An aspartate flanked by other acidic side chains marked the binding site on this target, an ATPase from a Clostridiales bacterium (the sequence may be a single domain). The binder was a nanobody of 121 residues. Every structure and effect on binding described here was predicted by computation, not measured.

Target sequence: MKVRKRNGSIQAFSIDKIRLTLECISDDLNQPLTGSDLSLLTEEIERKVIQTGKSIIDSAEIKKIVVEVLEKLGFKRIAKAYDEFDKSKY

Starting nanobody: QVQLQESGGGVVGPGGSLRLACAFSGRISRIRLFAWFRQTPGEERDFVAAIYTRYGTTSYGDFVEGRFTITRDNAKNTVNLQMNFLKPEDTADYYCAAGRYVLSPDQAEYWGQGTQVTVSS

Co-folded model of the target and the binder:
């Protein structure tokens, strides 16, 4: 499975990059995720990405999946921070 | 601030191995990720690998295909890249980077000077 980035480039899907991003965001918020939380989140996110059935998925769709999973599992502050991740223009 | 110095580059034949090291020093308390990038002339820097300082989680660029391993040596204050089964397309300048979010070049807060890896065909 491939990911189309916002600049149009194509890269392989990597759940590890999502895990690293979650670790960084949760630390920045002083709400560190446990190893169990990270495993549960990354397993659910990967499952939903695969369930799209797409060979190439937009990075924006992956972000929506990540935010949705975080909200469903009760991590609303982290979900908001993840959604805002690329707000360098603010 | 934070200083990064790469070493270990050189010339090797196809299928060979090299081990790059990135020595870090300075105020690293705000550094969450160390990463390796590589660059060929006329192209943007490509993500090679990253390691999270607190959790040790790693991630690799898709072209790595299990051939490289990033590790951290806390005793030596280095971040290392073991590169195995090298291919001519791995020929590039390799850069160490650091910051809070370093999964693309635009996010790096600190860069080393680079070390050249040449895989002769």
């Amino acid at each position: 499975m491939k990911v189309r980035k916002r600049n149009g480039s194509i890269q392989a899907f990597s759940i590890d990059k999502i895990r690293l991003t979650l670790e960084c965001i949760s630390d920045d918020l002083n709400q560190p995720l446990t190893g169990s939380d990270l495993s549960l989140l990354t397993e659910e996110i990967e499952r939903k990405v695969i369930q799209t059935g797409k060979s190439i998925i937009d990075s924006a769709e992956i972000k929506k999946i990540v935010v949705e999973v975080l909200e469903k599992l009760g991590f609303k502050r982290i979900a908001k921070a993840y959604d805002e991740f690329d707000k360098s223009k603010y | 601030q934070v200083q990064l110095q790469e070493s270990g580059g050189g010339v090797v034949g196809p299928g060979g191995s090299l081990r790059l090291a990135c020595a870090f020093s300075g105020r690293i308390s705000r550094i969450r990720l160390f990463a390796w990038f590589r660059q060929t002339p006329g192209e943007e820097r490509d993500f090679v690998a990253a390691i999270y300082t607190r959790y040790g989680t790693t991630s690799y660029g898709d072209f790595v295909e299990g051939r490289f391993t990033i590790t951290r040596d806390n005793a030596k204050n280095t971040v290392n890249l073991q590169m195995n089964f090298l291919k001519p397309e791995d020929t590039a300048d390799y850069y160490c980077a650091a910051g809070r979010y370093v999964l693309s070049p635009d996010q790096a807060e600190y860069w080393g000077q680079g070390t050249q890896v040449t895989v002769s065909s």

Numbering runs sequentially along each chain, with no antibody scheme. That aspartate, target Asp27, met the binder's Tyr52, Arg54 and Tyr55, all in CDR2. Each candidate was made from the template, the best design up to that point, and compared with it. Replaced residues are always the binder's, and their contact partners the target's.

The first candidate changed arginine 54 to histidine, removing the side chain that formed a salt bridge with Asp27. It was predicted to bind worse and could not be placed reliably on the target. Histidine, shorter and mostly uncharged, was probably a poor partner for the carboxylate.

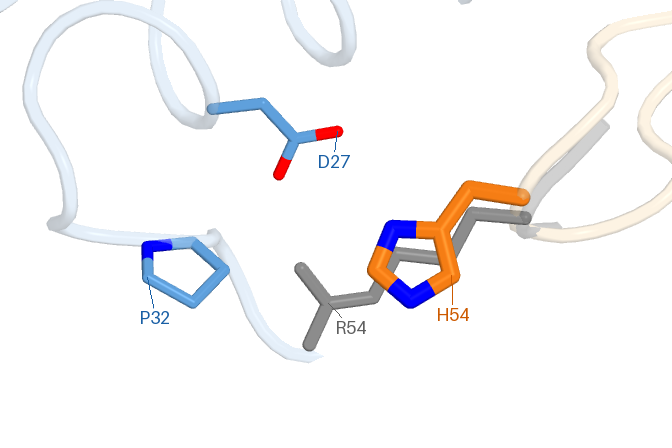
Arginine 54 to histidine, with the old side chain gray, the new one orange, and target Asp27 and Pro32 blue. Only one of the repeated predictions is pictured each time, with dashes for its possible hydrogen bonds; the text goes by what most predictions agree on, which may be fewer bonds.

Tyrosine 52 to methionine replaced a ring that lay against Leu20, Glu23 and Cys24 and hydrogen-bonded to Asp27. Predicted affinity was about the same, and the template stayed. Methionine touched only Glu23 and Cys24, suggesting that the tyrosine's other contacts were dispensable.

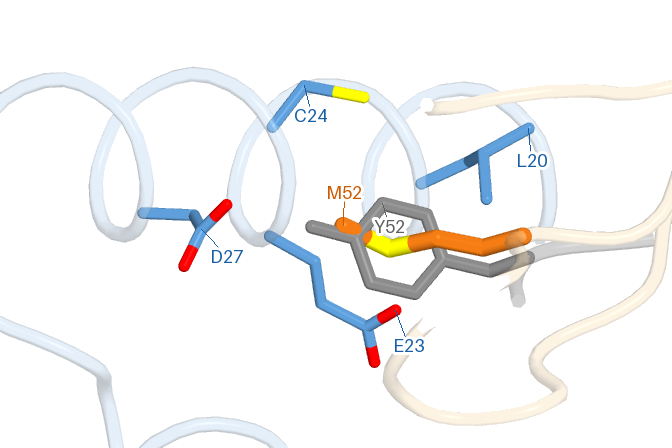
Tyrosine 52 to methionine, beside target Leu20, Glu23, Cys24 and Asp27.

In CDR3, tyrosine 101 to phenylalanine took the hydroxyl off a ring resting on Cys24 and Phe85. The replacement was expected to leave affinity much as it was, and was not kept. Phenylalanine retained those contacts and reached Thr21 and Tyr90, so the ring seemed to matter more than the hydroxyl.

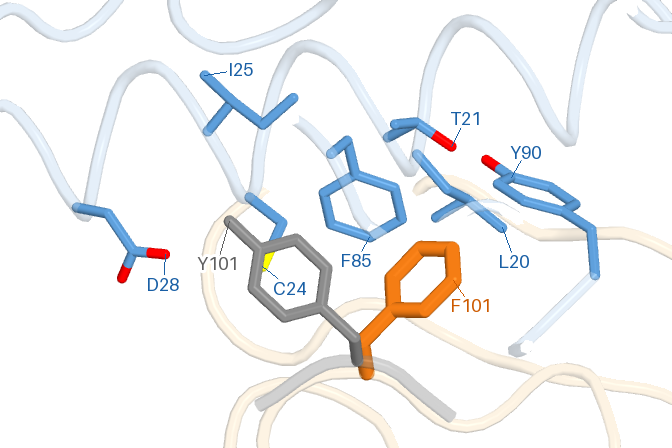
Tyrosine 101 to phenylalanine, among target Thr21, Cys24, Phe85 and Tyr90.

Glutamine 107 to methionine altered a CDR3 residue with no consistent target contact. This was expected to reduce affinity. No dependable model of the complex emerged, and the contacts offered no explanation.

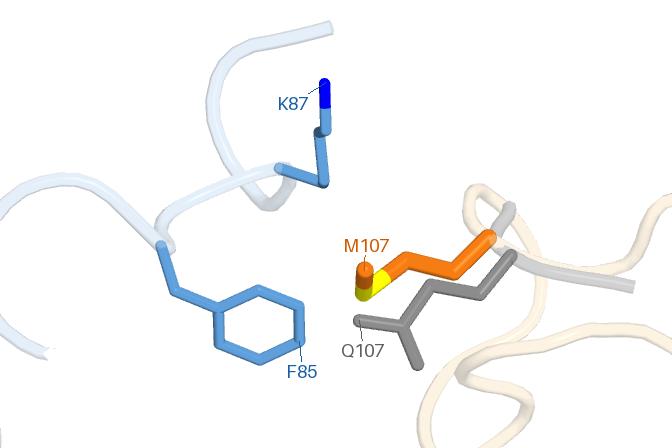
Glutamine 107 to methionine, near target Phe85 and Lys87.

Tyrosine 52 to tryptophan enlarged the ring that touched Leu20, Glu23, Cys24 and Asp27. The candidate was predicted to bind worse, and its placement was uncertain. The indole may have been too bulky so close to the target helix.

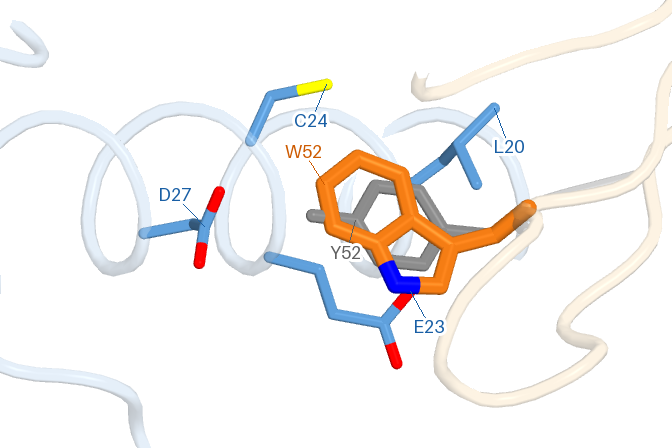
Tyrosine 52 to tryptophan, beside target Leu20, Glu23, Cys24 and Asp27.

Tyrosine 101 to valine exchanged the ring on Cys24 and Phe85 for a small branched side chain. Worse binding was predicted, with no well-defined complex. Valine, although hydrophobic, probably could not span the surface that either aromatic ring covered.

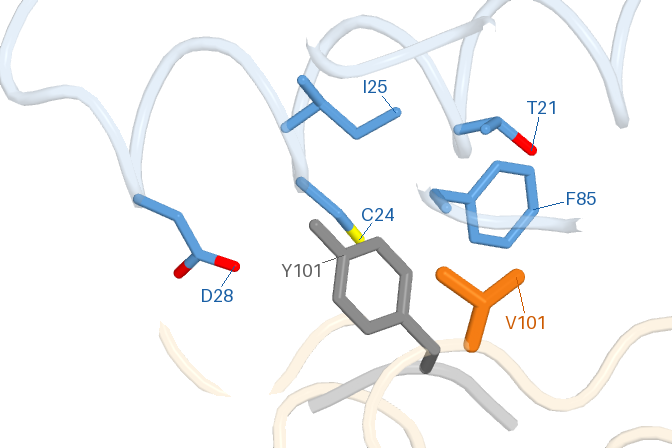
Tyrosine 101 to valine, with target Thr21, Cys24 and Phe85.

In CDR1, arginine 32 to lysine kept the positive charge of a residue paired with Asp28. The replacement was expected to reduce affinity, and the binder's position became unclear. Charge alone apparently did not substitute for arginine's reach or geometry in this template.

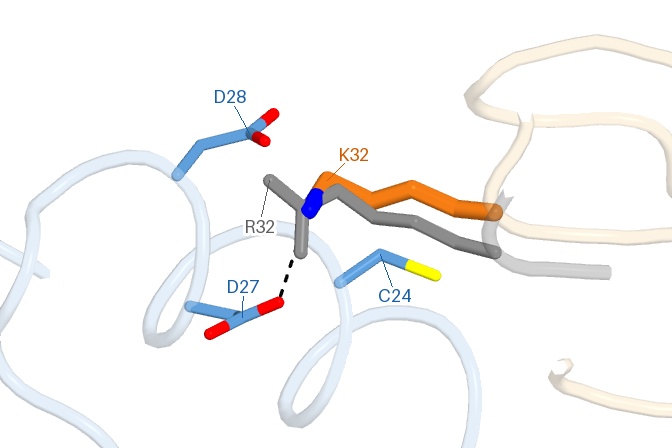
Arginine 32 to lysine, near target Cys24, Asp27 and Asp28.

Threonine 57 to serine trimmed a methyl group from a CDR2 residue that touched Arg19 and Leu20 and hydrogen-bonded to Glu23. This candidate was predicted to bind better and became the template. Serine kept the hydrogen bond and gave up the packing. The hydroxyl thus seemed the useful part, though the contacts did not show why losing the methyl helped.

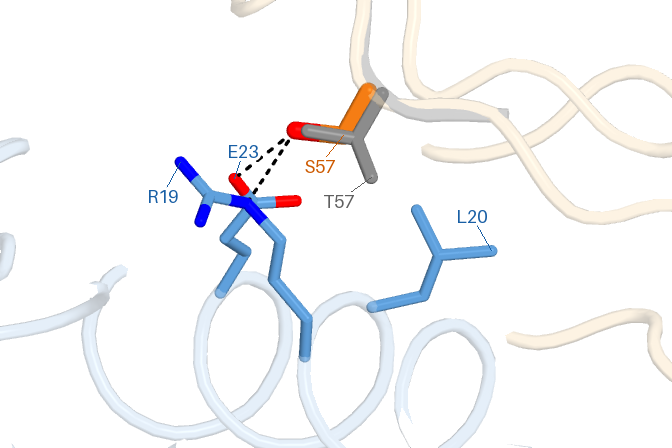
Threonine 57 to serine, beside target Arg19, Leu20 and Glu23.

Arginine 32 to methionine neutralized a side chain that now leaned on Asp27 while pairing with Asp28. Reduced affinity was expected. Methionine lay against Cys24 and Asp27 without a salt bridge. Elsewhere, binder Tyr101 traded Thr21 for Ile25 and Asp28, and binder Tyr55 left Glu23, so the cost may have come from this rearrangement as well as the lost charge.

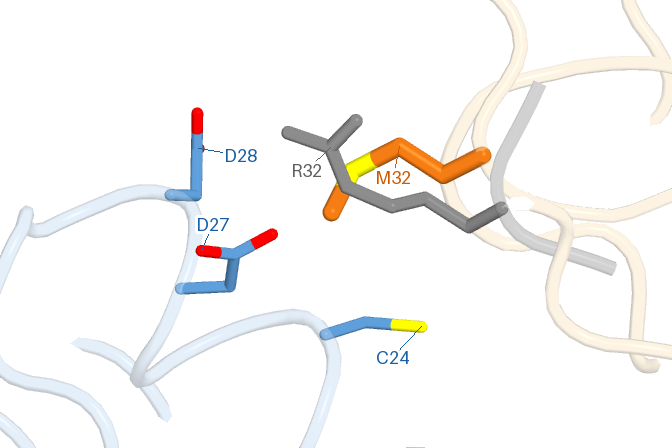
Arginine 32 to methionine, near target Cys24, Asp27 and Asp28.

Tyrosine 101 to lysine replaced a ring that, in this template, hydrogen-bonded to Thr21 and nestled among Thr21, Cys24, Phe85, Lys87 and Tyr90. The candidate was predicted to bind far worse and gave no trustworthy complex. A flexible cation probably suited neither this largely nonpolar patch nor the target's nearby Lys87.

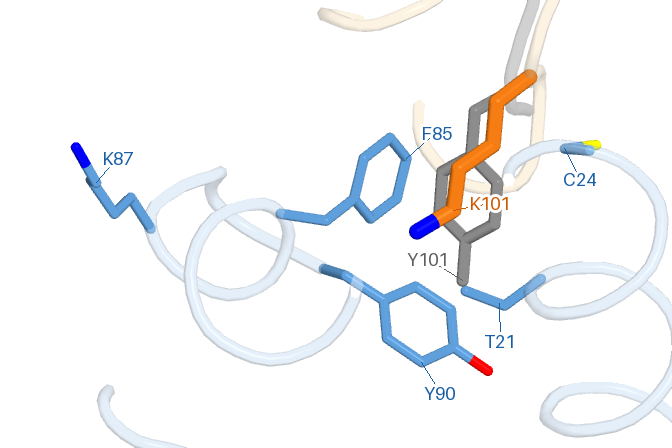
Tyrosine 101 to lysine, among target Thr21, Cys24, Phe85, Lys87 and Tyr90.

Arginine 54 to asparagine put a neutral amide in place of the salt bridge to Asp27. This was expected to reduce affinity. Asparagine still hydrogen-bonded to Asp27, and binder Tyr52 gained a bond to the Glu23 backbone. Together with the histidine result, this suggested that position 54 needed charge or length as well as polarity.

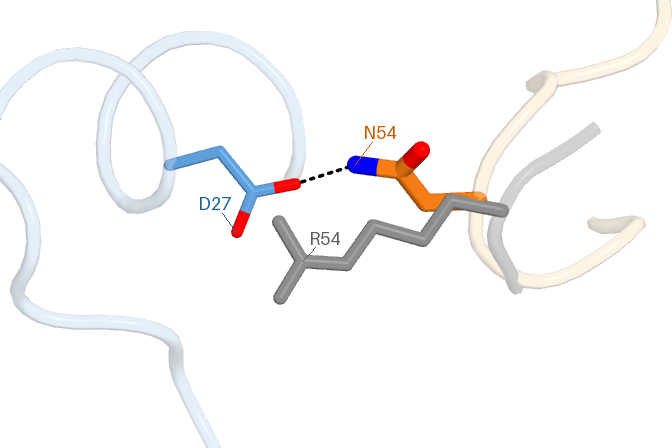
Arginine 54 to asparagine, facing target Asp27.

Alanine 50 to proline and tyrosine 55 to tryptophan came together in CDR2. The alanine had grazed Leu20, while the tyrosine lay against Glu23 and Asp27 and hydrogen-bonded to the latter. Far worse binding was predicted, and the complex could not be modelled with confidence. Proline may have distorted the backbone, or tryptophan crowded the helix, but neither was tested alone.

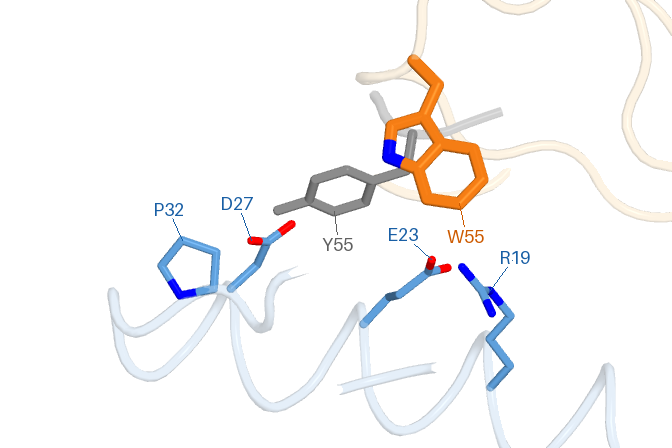
Tyrosine 55 to tryptophan, with the variant laid onto the earlier design's pose near target Arg19, Glu23, Asp27 and Pro32.

Another pair combined arginine 32 to lysine with tyrosine 55 to arginine. The old arginine touched Asp27 and paired with Asp28, and the tyrosine met Glu23 and Asp27. Together the replacements were expected to enhance affinity, and both entered the template. Lys32 kept the salt bridge to Asp28. Arg55 lay along Glu23, formed a salt bridge with Asp27 and hydrogen-bonded to the backbone of target Leu33. Binder Asp62 also gained a salt bridge to Lys2, while binder Gln107 lost a bond to the Lys87 backbone. Extra positive charge plausibly suited the acidic patch, but Arg55 was never added alone, so the gain belonged to the pair.

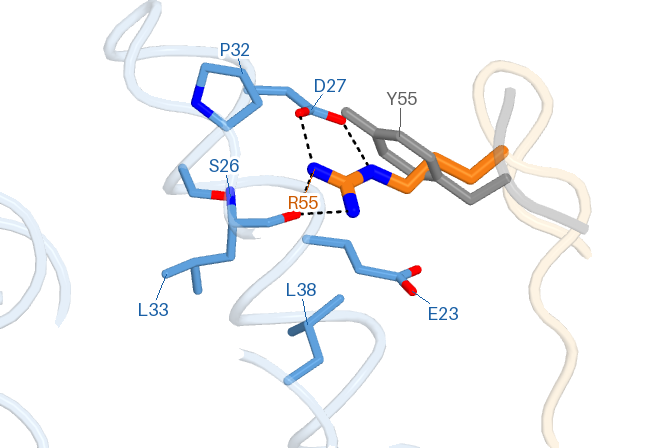
Tyrosine 55 to arginine, with target Glu23, Asp27, Pro32 and Leu33.

Arginine 55 to lysine then altered the residue linking Glu23, Asp27 and the backbone of target Leu33. The candidate was predicted to bind far worse. Lysine retained only the salt bridge. The binder's own Leu33 reached Cys24, but its Tyr52 left Leu20, its Arg54 lost packing against Asp27, and its Asp62 parted from Lys2. Arginine's broad guanidinium could probably engage a carboxylate and a backbone carbonyl together in a way that lysine's amine could not.

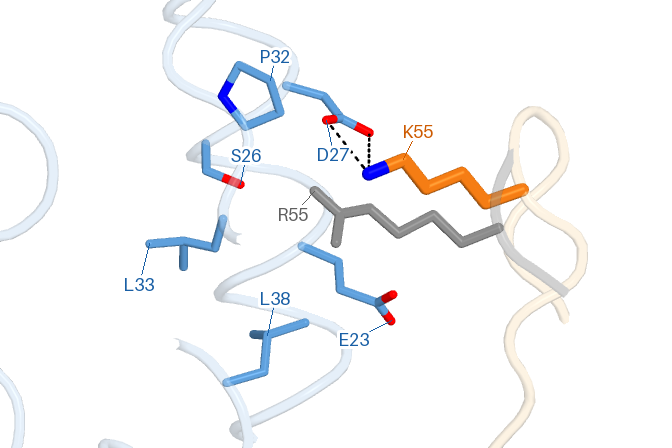
Arginine 55 to lysine, with target Glu23, Asp27, Pro32 and Leu33.

Tyrosine 52 to asparagine placed a small amide where the ring had covered Leu20, Glu23 and Cys24 and bonded to Asp27. Better binding was predicted, making this the template. Asparagine hydrogen-bonded to Glu23, and binder Leu33 settled against Cys24, although binder Arg54 lost its packing against Asp27 and binder Asp62 its bridge to Lys2. With arginines already serving Asp27, a compact donor for Glu23 may have been more useful than a large ring.

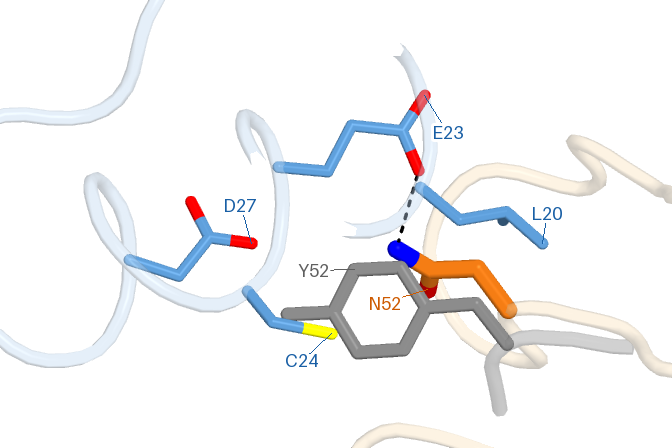
Tyrosine 52 to asparagine, beside target Leu20, Glu23, Cys24 and Asp27.

Lysine 32 to valine was combined with threonine 58 to arginine. The lysine had lain against Cys24, Asp27 and Asp28, forming a salt bridge with the last, while the CDR2 threonine only brushed Asp16 and Leu20. Expected affinity was essentially unchanged, and neither replacement was kept. Valine scarcely reached Cys24, and Arg58 stayed as peripheral as the threonine. The salt bridge may have been dispensable in this template, or the new arginine may have compensated by preserving net charge.

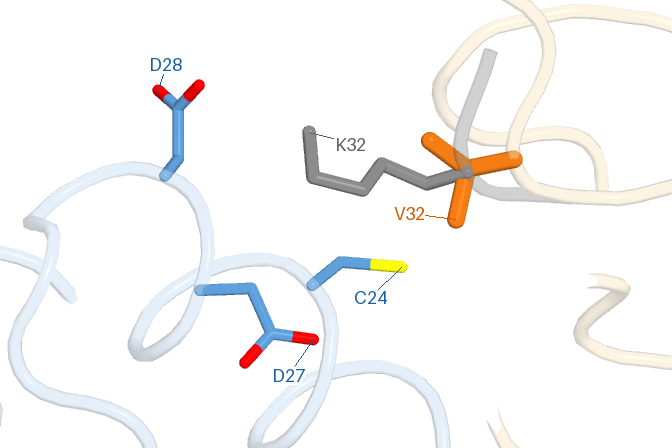
Lysine 32 to valine, near target Cys24, Asp27 and Asp28.

Tyrosine 101 to phenylalanine recurred, with the tyrosine now hydrogen-bonded to Thr21 and resting on Thr21, Cys24 and Phe85. The candidate was predicted to bind about as well as the template, which stayed. Phenylalanine kept the packing and added Lys87, while binder Gln107 gained hydrogen bonds to the backbones of Lys87 and Tyr90 and leaned on Tyr90. Again the hydroxyl appeared optional.

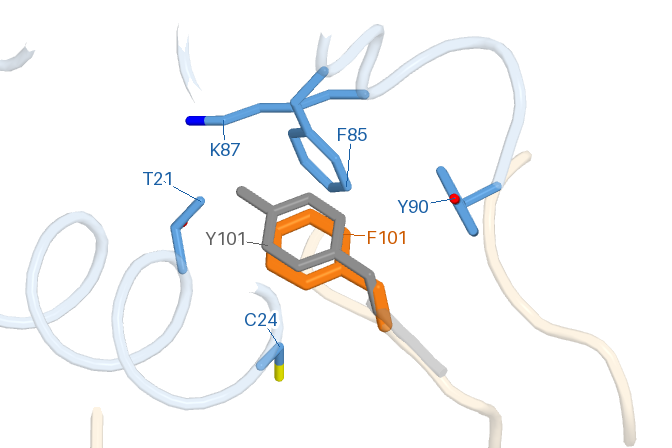
Tyrosine 101 to phenylalanine, among target Thr21, Cys24, Phe85, Lys87 and Tyr90.

The best design overall carried arginine 32 to lysine, tyrosine 52 to asparagine, tyrosine 55 to arginine and threonine 57 to serine. It was predicted to bind far better than the starting nanobody, with a confidently modelled interface.

Final nanobody: QVQLQESGGGVVGPGGSLRLACAFSGRISRIKLFAWFRQTPGEERDFVAAINTRRGSTSYGDFVEGRFTITRDNAKNTVNLQMNFLKPEDTADYYCAAGRYVLSPDQAEYWGQGTQVTVSS

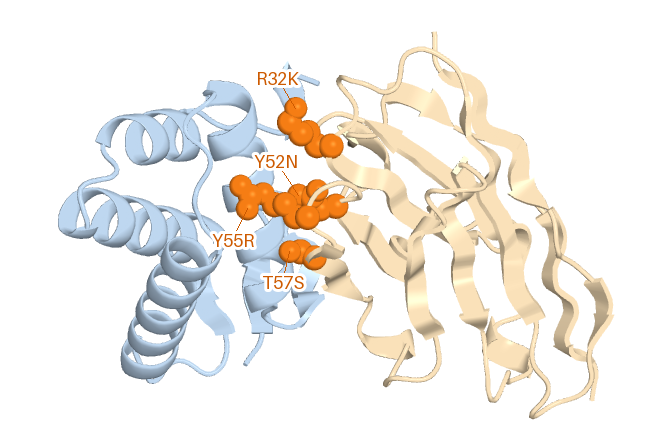
The final complex, with the target pale blue, the binder pale orange and the side chains that differ from the start as orange spheres.

The predictions favored a binder that met the target's acidic Glu23, Asp27 and Asp28 with positive charge and compact hydrogen-bond donors. In CDR2, that meant arginines at 54 and 55 for Asp27, the latter also reaching the backbone of target Leu33, and asparagine at 52 and serine at 57 for Glu23. Binder position 32 offered a cation to Asp28, though its preference depended on the accompanying residues. Position 101 called for an aromatic ring, tyrosine or phenylalanine, over target Cys24 and Phe85. The predictions disfavored histidine or asparagine at 54, lysine at 55, tryptophan at 52, valine or lysine at 101, methionine at 32 or 107, and proline at 50 combined with tryptophan at 55.